Biochemist: The target is a SiaC family regulatory phosphoprotein domain-containing protein from Bacteroidota, possibly just one domain of it: MKELIIDKTNSTPSVEFSAETGHLKIDGRSIPENPGDFFERLLDWIDQYYKNPAEVTRFDLNLEYVNSGSSKYLLGIFRILKRKQDEGYKCIINWYYEEDDEAIFSLGEHYKTSVRLPFNLIEYIQ

The starting binder is a nanobody, numbered sequentially along its chain: QVQLVESGGGLVQPRGSLRLSCAASGFTFSNYIMSWYRQAPGKEREMVSTIYNDADITNYSDSVKGRFTISRDNAKNTVYLHMNSLKPEDTAVYYCNADNFRRNPWGQGTQVTVSS

Here is the predicted structure of the unmutated complex.
């Protein structure tokens, strides 16, 4: 299965999803005017990925800004991961935030309490 | 400064056992996913085992499942690889790797030789 690689823009994060390793990375800002145009590609890839996934799926999110549309799509992704965990697939979510970014921290806390997944809130140090 | 230092390699007989250690410093150890890789002469470096940063989630290559066990002690900032039922095919330089998305440091490697 082909990697999904999307370059970062001023309004959308970079994406690097590897089926071979099961390492799914999202990094940057997510403030697209039309979140569906961006996130549906990720959802389509994830759907295909779970036909033959890696033994452990690792999802790393390092987001600086997340608009409301993006936050709804992210919740949708986490709900897919939860359904797959219930089917017996292993996953772990690492949510990165900077010390003084209360908005990103609070969003991460919301996701952690909303879905029962291995979900780590990781503060940047320096 | 981030450092990973492997130890515990050596010469061992087939069906023998060995424990590798990787001592980490210069970072928040519990935030890192820790892995062992190995590279035999003339071959590419390959993943051996990974231990994740939560809930004792582990992964093993098919060639070592049931024989090797990865573990971590976050209080000592150390990851271990317990190797049992060693085979000549396990002869390689074993490397410790840490990964937290931003940083992916490697150790210098420790030689394991399984000789008949």
């Amino acid at each position: 299965m082909k990697e999904l690689i999307i370059d970062k823009t001023n309004s959308t994060p970079s994406v690097e999803f590897s089926a071979e390793t099961g390492h799914l990375k999202i990094d940057g800002r997510s403030i697209p005017e039309n979140p569906g145009d961006f996130f549906e590609r990720l959802l389509d890839w994830i759907d295909q990925y779970y036909k033959n996934p890696a033994e452990v799926t690792r999802f790393d999110l390092n987001l600086e800004y997340v608009n409301s549309g993006s936050s709804k799509y992210l919740l949708g992704i986490f709900r897919i991961l939860k359904r797959k965990q219930d089917e017996g697939y292993k996953c772990i979510i690492n949510w990165y935030y900077e010390e003084d970014d209360e908005a990103i921290f609070s969003l991460g806390e919301h996701y952690k309490t909303s879905v029962r997944l291995p979900f780590n809130l990781i503060e940047y140090i320096q | 400064q981030v450092q990973l230092v492997e130890s515990g390699g050596g010469l061992v007989q087939p069906r023998g056992s060995l424990r590798l250690s990787c001592a980490a410093s210069g970072f928040t150890f519990s935030n890192y996913i820790m892995s062992w890789y190995r590279q035999a002469p003339g071959k590419e470096r390959e993943m051996v085992s990974t231990i994740y940063n939560d809930a004792d989630i582990t992964n093993y290559s098919d060639s070592v499942k049931g024989r090797f066990t990865i573990s971590r002690d976050n209080a000592k900032n150390t990851v271990y690889l317990h190797m049992n039922s060693l085979k000549p095919e396990d002869t390689a330089v074993y490397y410790c790797n840490a990964d937290n998305f931003r940083r992916n440091p490697w150790g210098q490697g420790t030689q394991v030789t399984v000789s008949s």

Where does it sit?

Structural biologist: Mainly on target strands bearing Arg58, Ile92, Asn94 and Tyr96, with loop residues such as Glu55, Val56 and Tyr124 alongside. All structures and binding effects here are predictions, since no binder has been made or tested. Each candidate is compared with the template, the best design so far.

Biochemist: Take Y52L, in CDR2. The tyrosine rests against target Val56, Arg58 and Ile92.

Structural biologist: Predicted affinity is far lower, and no reliable binding pose emerges. Leucine keeps the hydrophobicity but probably cannot replace the flat ring.

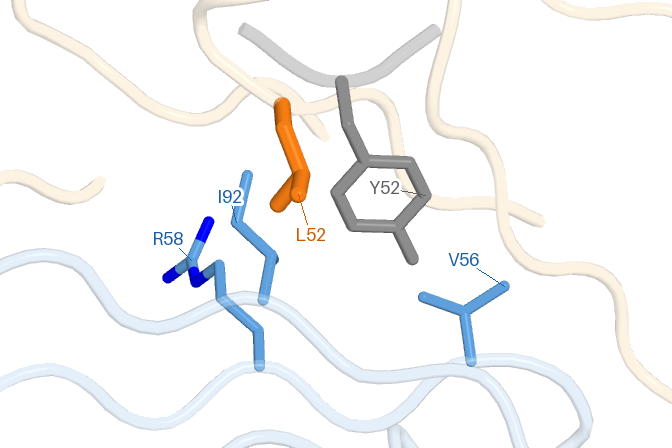
Y52L near target Val56, Arg58 and Ile92, with the old side chain gray, the new one orange and target residues blue. Only one of the repeated predictions is pictured each time, with dashes for its possible hydrogen bonds; some don't hold up in repeat predictions, and the text doesn't count them.

Biochemist: What about N53L? That asparagine hydrogen-bonds to target Asn94.

Structural biologist: It underperforms badly in silico, with no dependable pose. Leucine is similar in size but has no amide, likely leaving Asn94 without a partner.

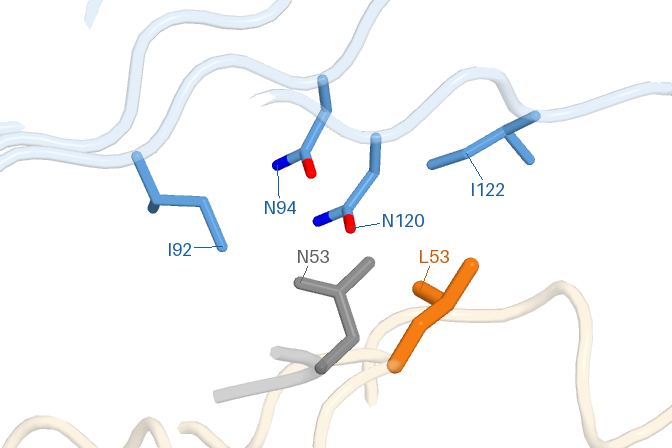
N53L near target Ile92, Asn94, Asn120 and Ile122.

Biochemist: Now I33L with T58K. Binder Ile33, in CDR1, leans on target Arg58, while binder Thr58 grazes target Val56 and Lys90.

Structural biologist: The pair is expected to reduce affinity sharply, and placement becomes uncertain. Leucine may fit differently, or the new lysine may repel Lys90.

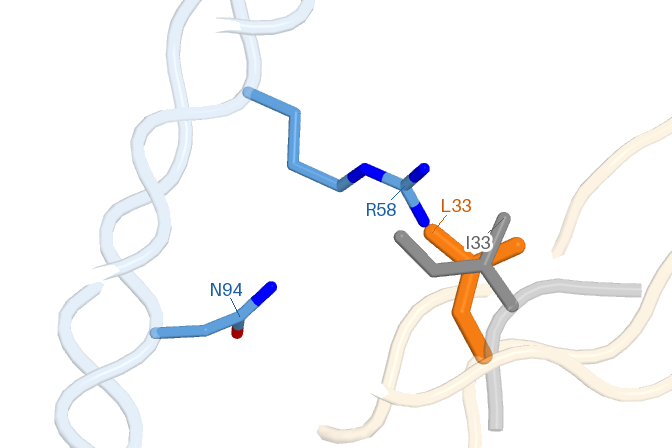
I33L near target Arg58 and Asn94.

Biochemist: And I33N with D54P? Binder Asp54 only brushes target Ile92, Pro118 and Asn120.

Structural biologist: Predicted affinity hardly moves, so the template stays. Asn33 still meets target Arg58, and Pro54 skims Pro118. Binder Asn53 trades its bond to Asn94 for a backbone hydrogen bond to Asn120, perhaps an even exchange.

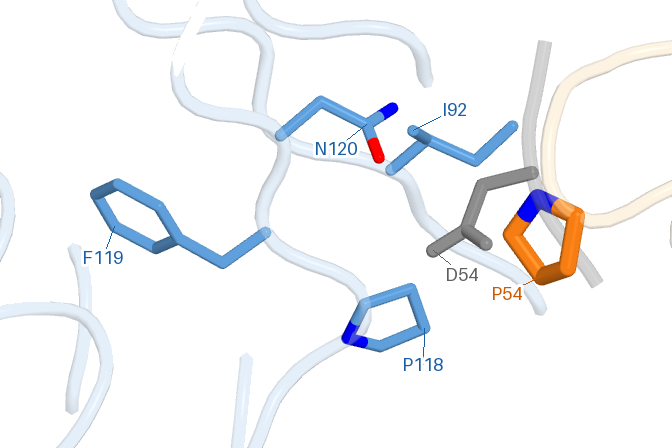
D54P near target Ile92, Pro118, Phe119 and Asn120.

Biochemist: Next, T28F with F101P. Thr28 just reaches target Ile125, and Phe101, in CDR3, covers target Lys25, Asp27, Asp60, Asn62 and Tyr96.

Structural biologist: This candidate underperforms in silico and has no trustworthy pose. Losing the ring's broad contact is a plausible cause, though the changes aren't separated here.

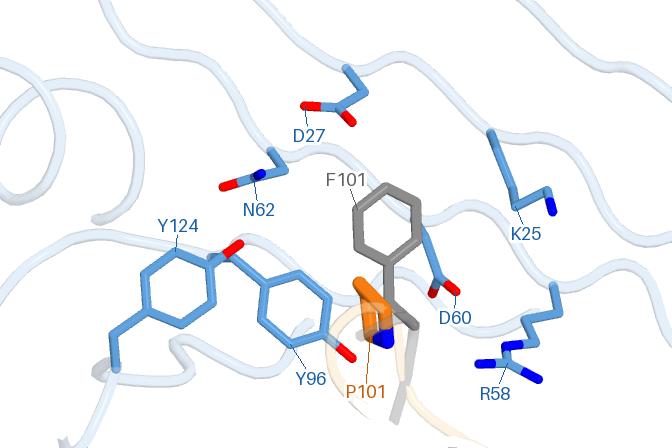
F101P laid onto the earlier design's pose, near target Lys25, Asp27, Arg58, Asp60, Asn62, Tyr96 and Tyr124.

Biochemist: I33D with D99Q? Both old residues meet target Arg58, Asp99 through a salt bridge.

Structural biologist: Predicted affinity falls steeply, with no convincing pose. An acid at 33 evidently doesn't compensate, perhaps because burying it is costly, but either change could be responsible.

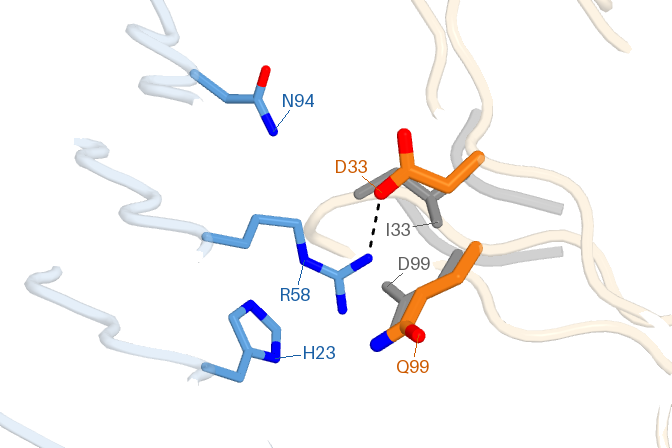
D99Q and I33D near target His23, Arg58 and Asn94.

Biochemist: What does D54N do to that light contact with target Ile92, Pro118 and Asn120?

Structural biologist: It outperforms in silico and becomes the template. Asn54 settles against Ile92 and hydrogen-bonds to Asn120. A neutral amide probably sits more easily than a charge beside hydrophobic residues.

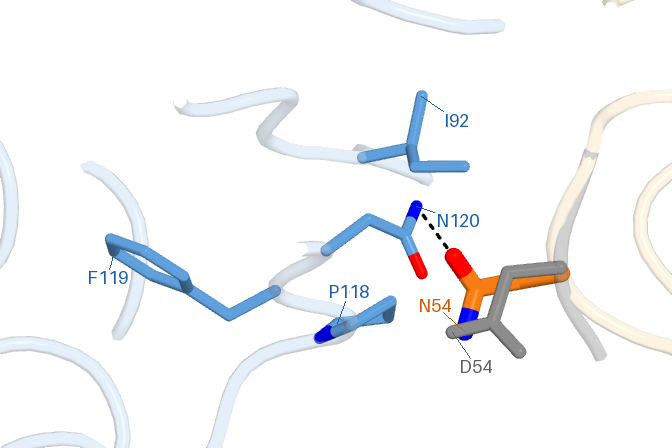
D54N near target Ile92, Pro118, Phe119 and Asn120.

Biochemist: Then R102V, in CDR3. The arginine lies along target Tyr124 and hydrogen-bonds to it.

Structural biologist: Expect a large loss of affinity. The binder cannot be placed reliably, and valine presumably lacks both the reach and the polar tip.

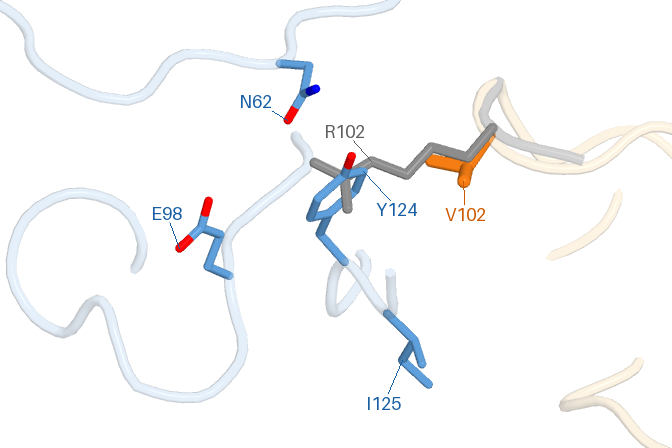
R102V near target Asn62, Glu98, Tyr124 and Ile125.

Biochemist: Y52W puts a larger ring where tyrosine meets target Val56, Arg58 and Ile92.

Structural biologist: Predicted affinity is much lower, with no settled pose. The indole may be too bulky for the space.

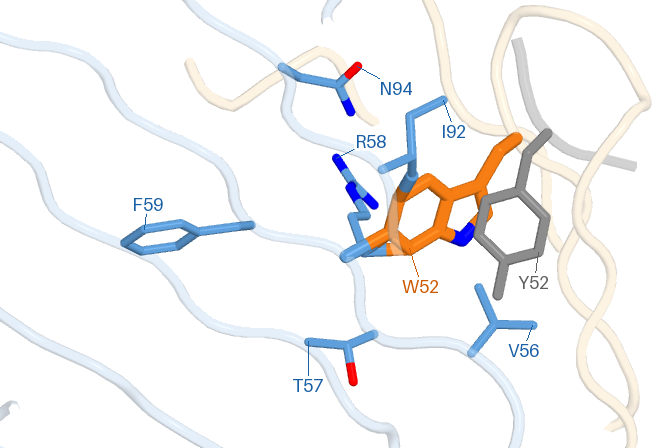
Y52W near target Val56, Thr57, Arg58, Phe59, Ile92 and Asn94.

Biochemist: And a smaller ring there, Y52H?

Structural biologist: It also underperforms heavily in silico, without a credible pose. Histidine is more polar and covers less. With leucine and tryptophan faring as poorly, the site seems to need tyrosine's particular size and character.

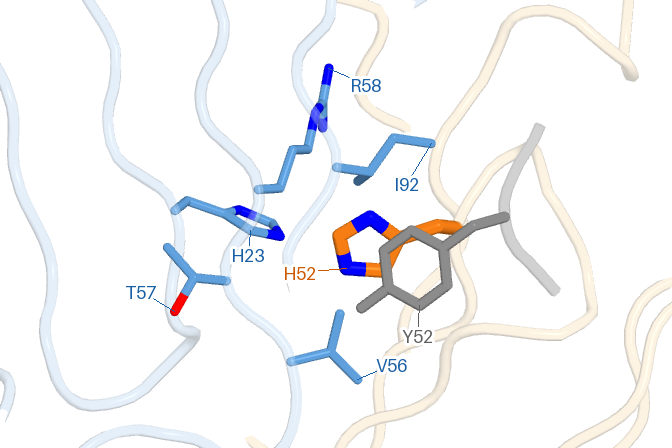
Y52H near target His23, Val56, Thr57, Arg58 and Ile92.

Biochemist: R102A trims the arginine that holds target Tyr124 down to a methyl.

Structural biologist: That is expected to reduce affinity greatly, and the pose is unresolved. Since a small residue does as badly as valine, lost contact seems likelier than crowding.

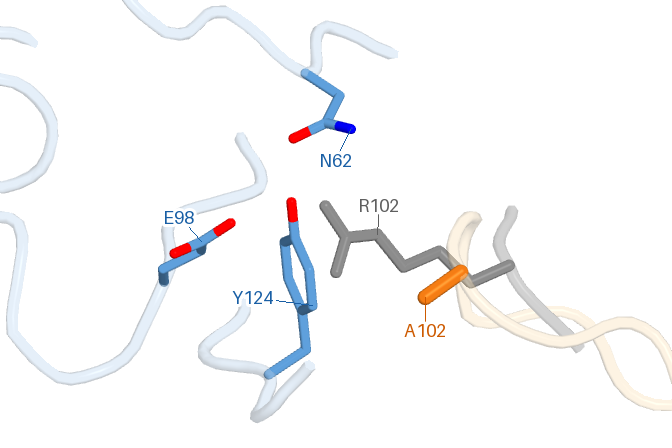
R102A near target Asn62, Glu98 and Tyr124.

Biochemist: Now A55S with N59L, in CDR2. Binder Ala55 has no steady contact, and Asn59 grazes target Glu55 and Val56.

Structural biologist: Predicted affinity is higher, and both changes enter the template. Leu59 rests on Glu55, probably along its aliphatic stem, and Ser55 brushes target Ile92. Binder Asn54 loses its hold on Ile92 and its bond to Asn120, so the contacts only partly explain the gain, and neither change can be credited alone.

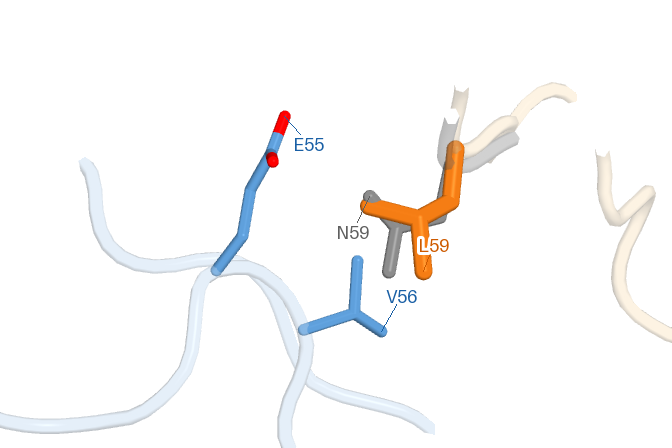
N59L near target Glu55 and Val56.

Biochemist: N31A with T58P? Binder Asn31 leans on target Ile122, and binder Thr58 just reaches target Lys90.

Structural biologist: The candidate underperforms severely in silico, with no clear placement. Alanine may give up the Ile122 contact, or proline may distort the strand leaving CDR2.

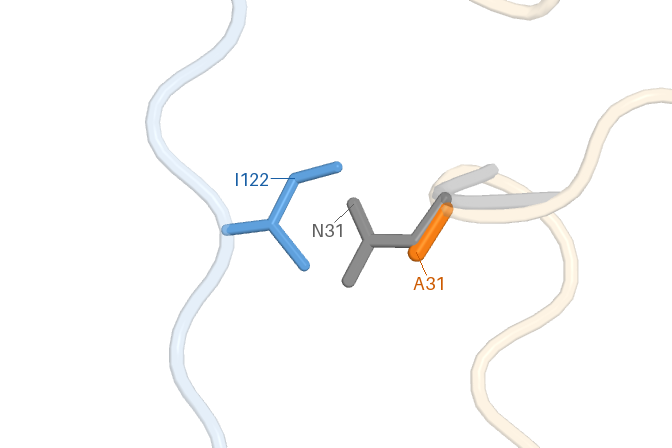
N31A laid onto the earlier design's pose, near target Ile122.

Biochemist: D99S replaces the acid that forms a salt bridge with target Arg58.

Structural biologist: It is expected to enhance affinity and joins the template. Ser99 hydrogen-bonds to Arg58 instead. A small hydroxyl may satisfy the arginine while costing less to pull out of water.

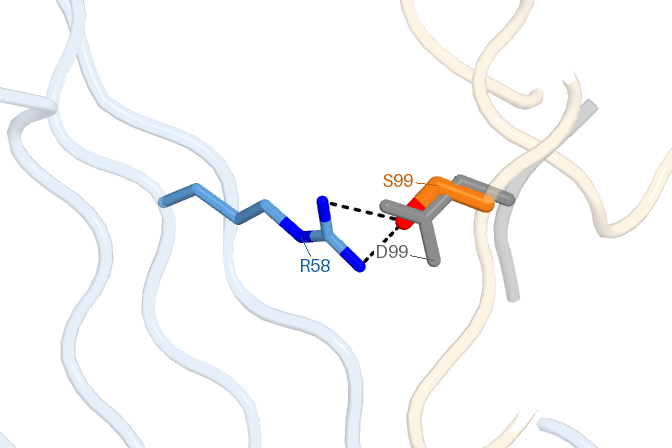
D99S near target Arg58.

Biochemist: What about N31Q, lengthening the side chain against target Ile122?

Structural biologist: Predicted affinity is about the same, and the template stands. Gln31 keeps that contact, so the extra methylene apparently adds little.

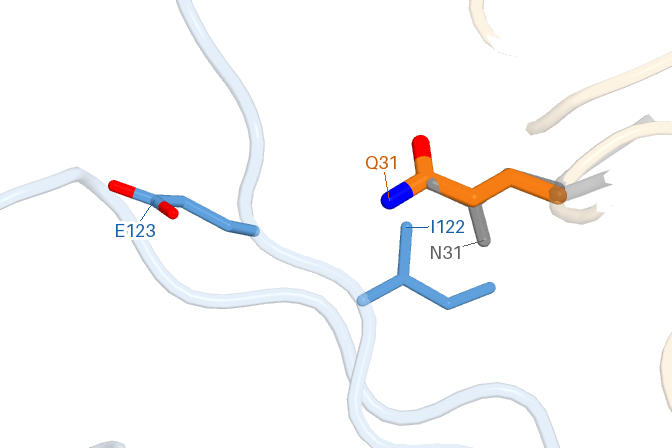
N31Q near target Ile122 and Glu123.

Biochemist: N54Q with F101W? Asn54 now just skims target Asn120. Phe101 covers target Lys25, Ile26, Asp27, Asp60, Asn62 and Tyr96, with backbone hydrogen bonds to Lys25 and Tyr96.

Structural biologist: It ties in silico and isn't kept. Gln54 presses on Asn120, and binder Tyr52 picks up target Arg58. Trp101 retains Asp27, Asn62, Tyr96 and the bond to Lys25, and reaches target Tyr124, which binder Arg102 lets go. Gains and losses probably cancel.

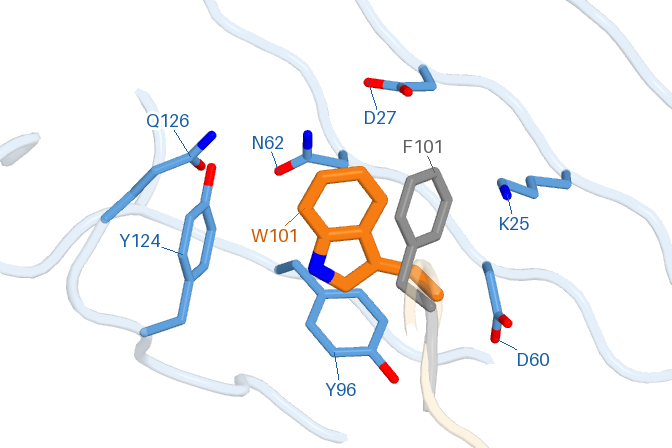
F101W near target Lys25, Asp27, Asp60, Asn62, Tyr96, Tyr124 and Gln126.

Biochemist: Then L59N with S99E. Leu59 rests on target Glu55, and Ser99 hydrogen-bonds to target Arg58.

Structural biologist: Predicted affinity is lower. Glu99 makes a salt bridge with Arg58, which binder Tyr52 also contacts, but Asn59 only grazes Glu55 and Val56. Looser packing or the returning charge could be the cost.

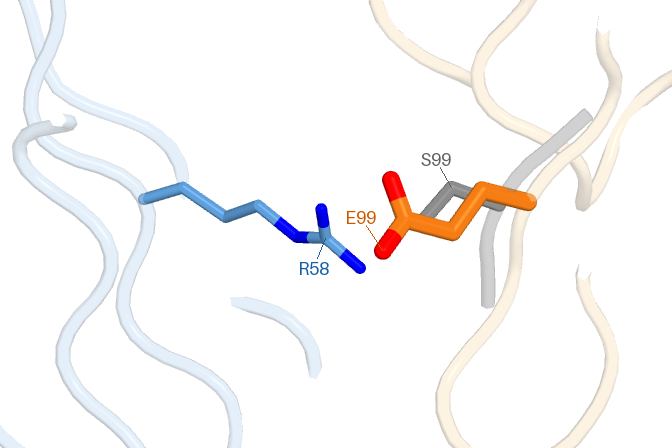
S99E near target Arg58.

Biochemist: And F101P by itself, replacing the ring that spans target Lys25 to Tyr96?

Structural biologist: It underperforms by a wide margin in silico. Pro101 touches target Asn62, Tyr96 and Tyr124 but loses the backbone hydrogen bonds and the patch around Lys25 and Asp27. Binder Arg102 also loses its bond to Tyr124. Proline, with no backbone NH and little reach, probably both shrinks the contact and reshapes the loop.

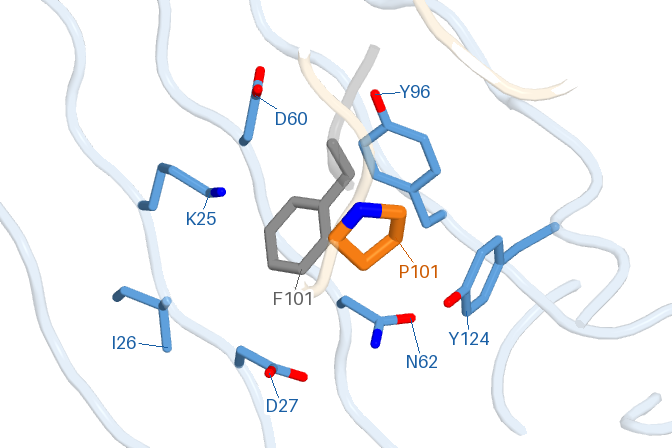
F101P near target Lys25, Ile26, Asp27, Asp60, Asn62, Tyr96 and Tyr124.

Biochemist: Which design is best overall?

Structural biologist: The one carrying D54N, A55S, N59L and D99S. Its predicted affinity is far higher than the starting design's, though confidence in the interface is only moderate: QVQLVESGGGLVQPRGSLRLSCAASGFTFSNYIMSWYRQAPGKEREMVSTIYNNSDITLYSDSVKGRFTISRDNAKNTVYLHMNSLKPEDTAVYYCNASNFRRNPWGQGTQVTVSS

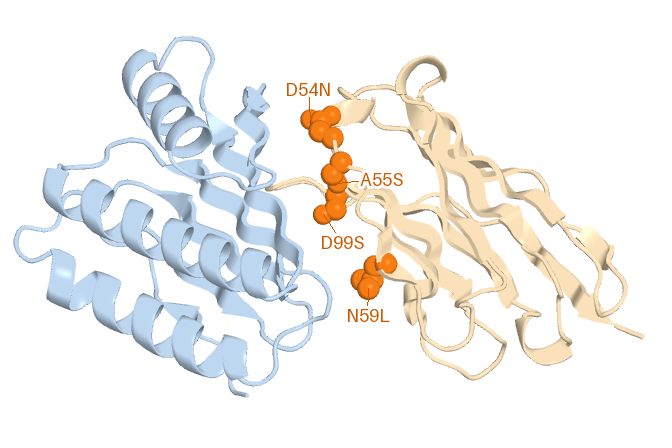
The final complex, with the target pale blue, the binder pale orange and side chains that differ from the start as orange spheres.

Biochemist: So what does this target want?

Structural biologist: The predictions favor tyrosine at binder position 52 against target Val56 and Ile92, asparagine at 53 for Asn94, a broad aromatic at 101 over Asp27, Asn62 and Tyr96, and arginine at 102 for Tyr124. They prefer neutral polar residues to aspartate at 54 and 99, with serine at 99 facing target Arg58. Leucine at 59 against target Glu55 looks useful, though its gain comes alongside serine at 55. Either amide side chain suits 31, beside target Ile122. Binder Ile33 on Arg58, Ile57 on Val56 and the salt bridge from Lys65 to Glu55 persist in the final model.

They argue against leucine, histidine or tryptophan at 52, leucine at 53, proline at 101 and short nonpolar residues at 102. Lysine and proline at binder position 58 are suspect too, but appear only alongside other changes.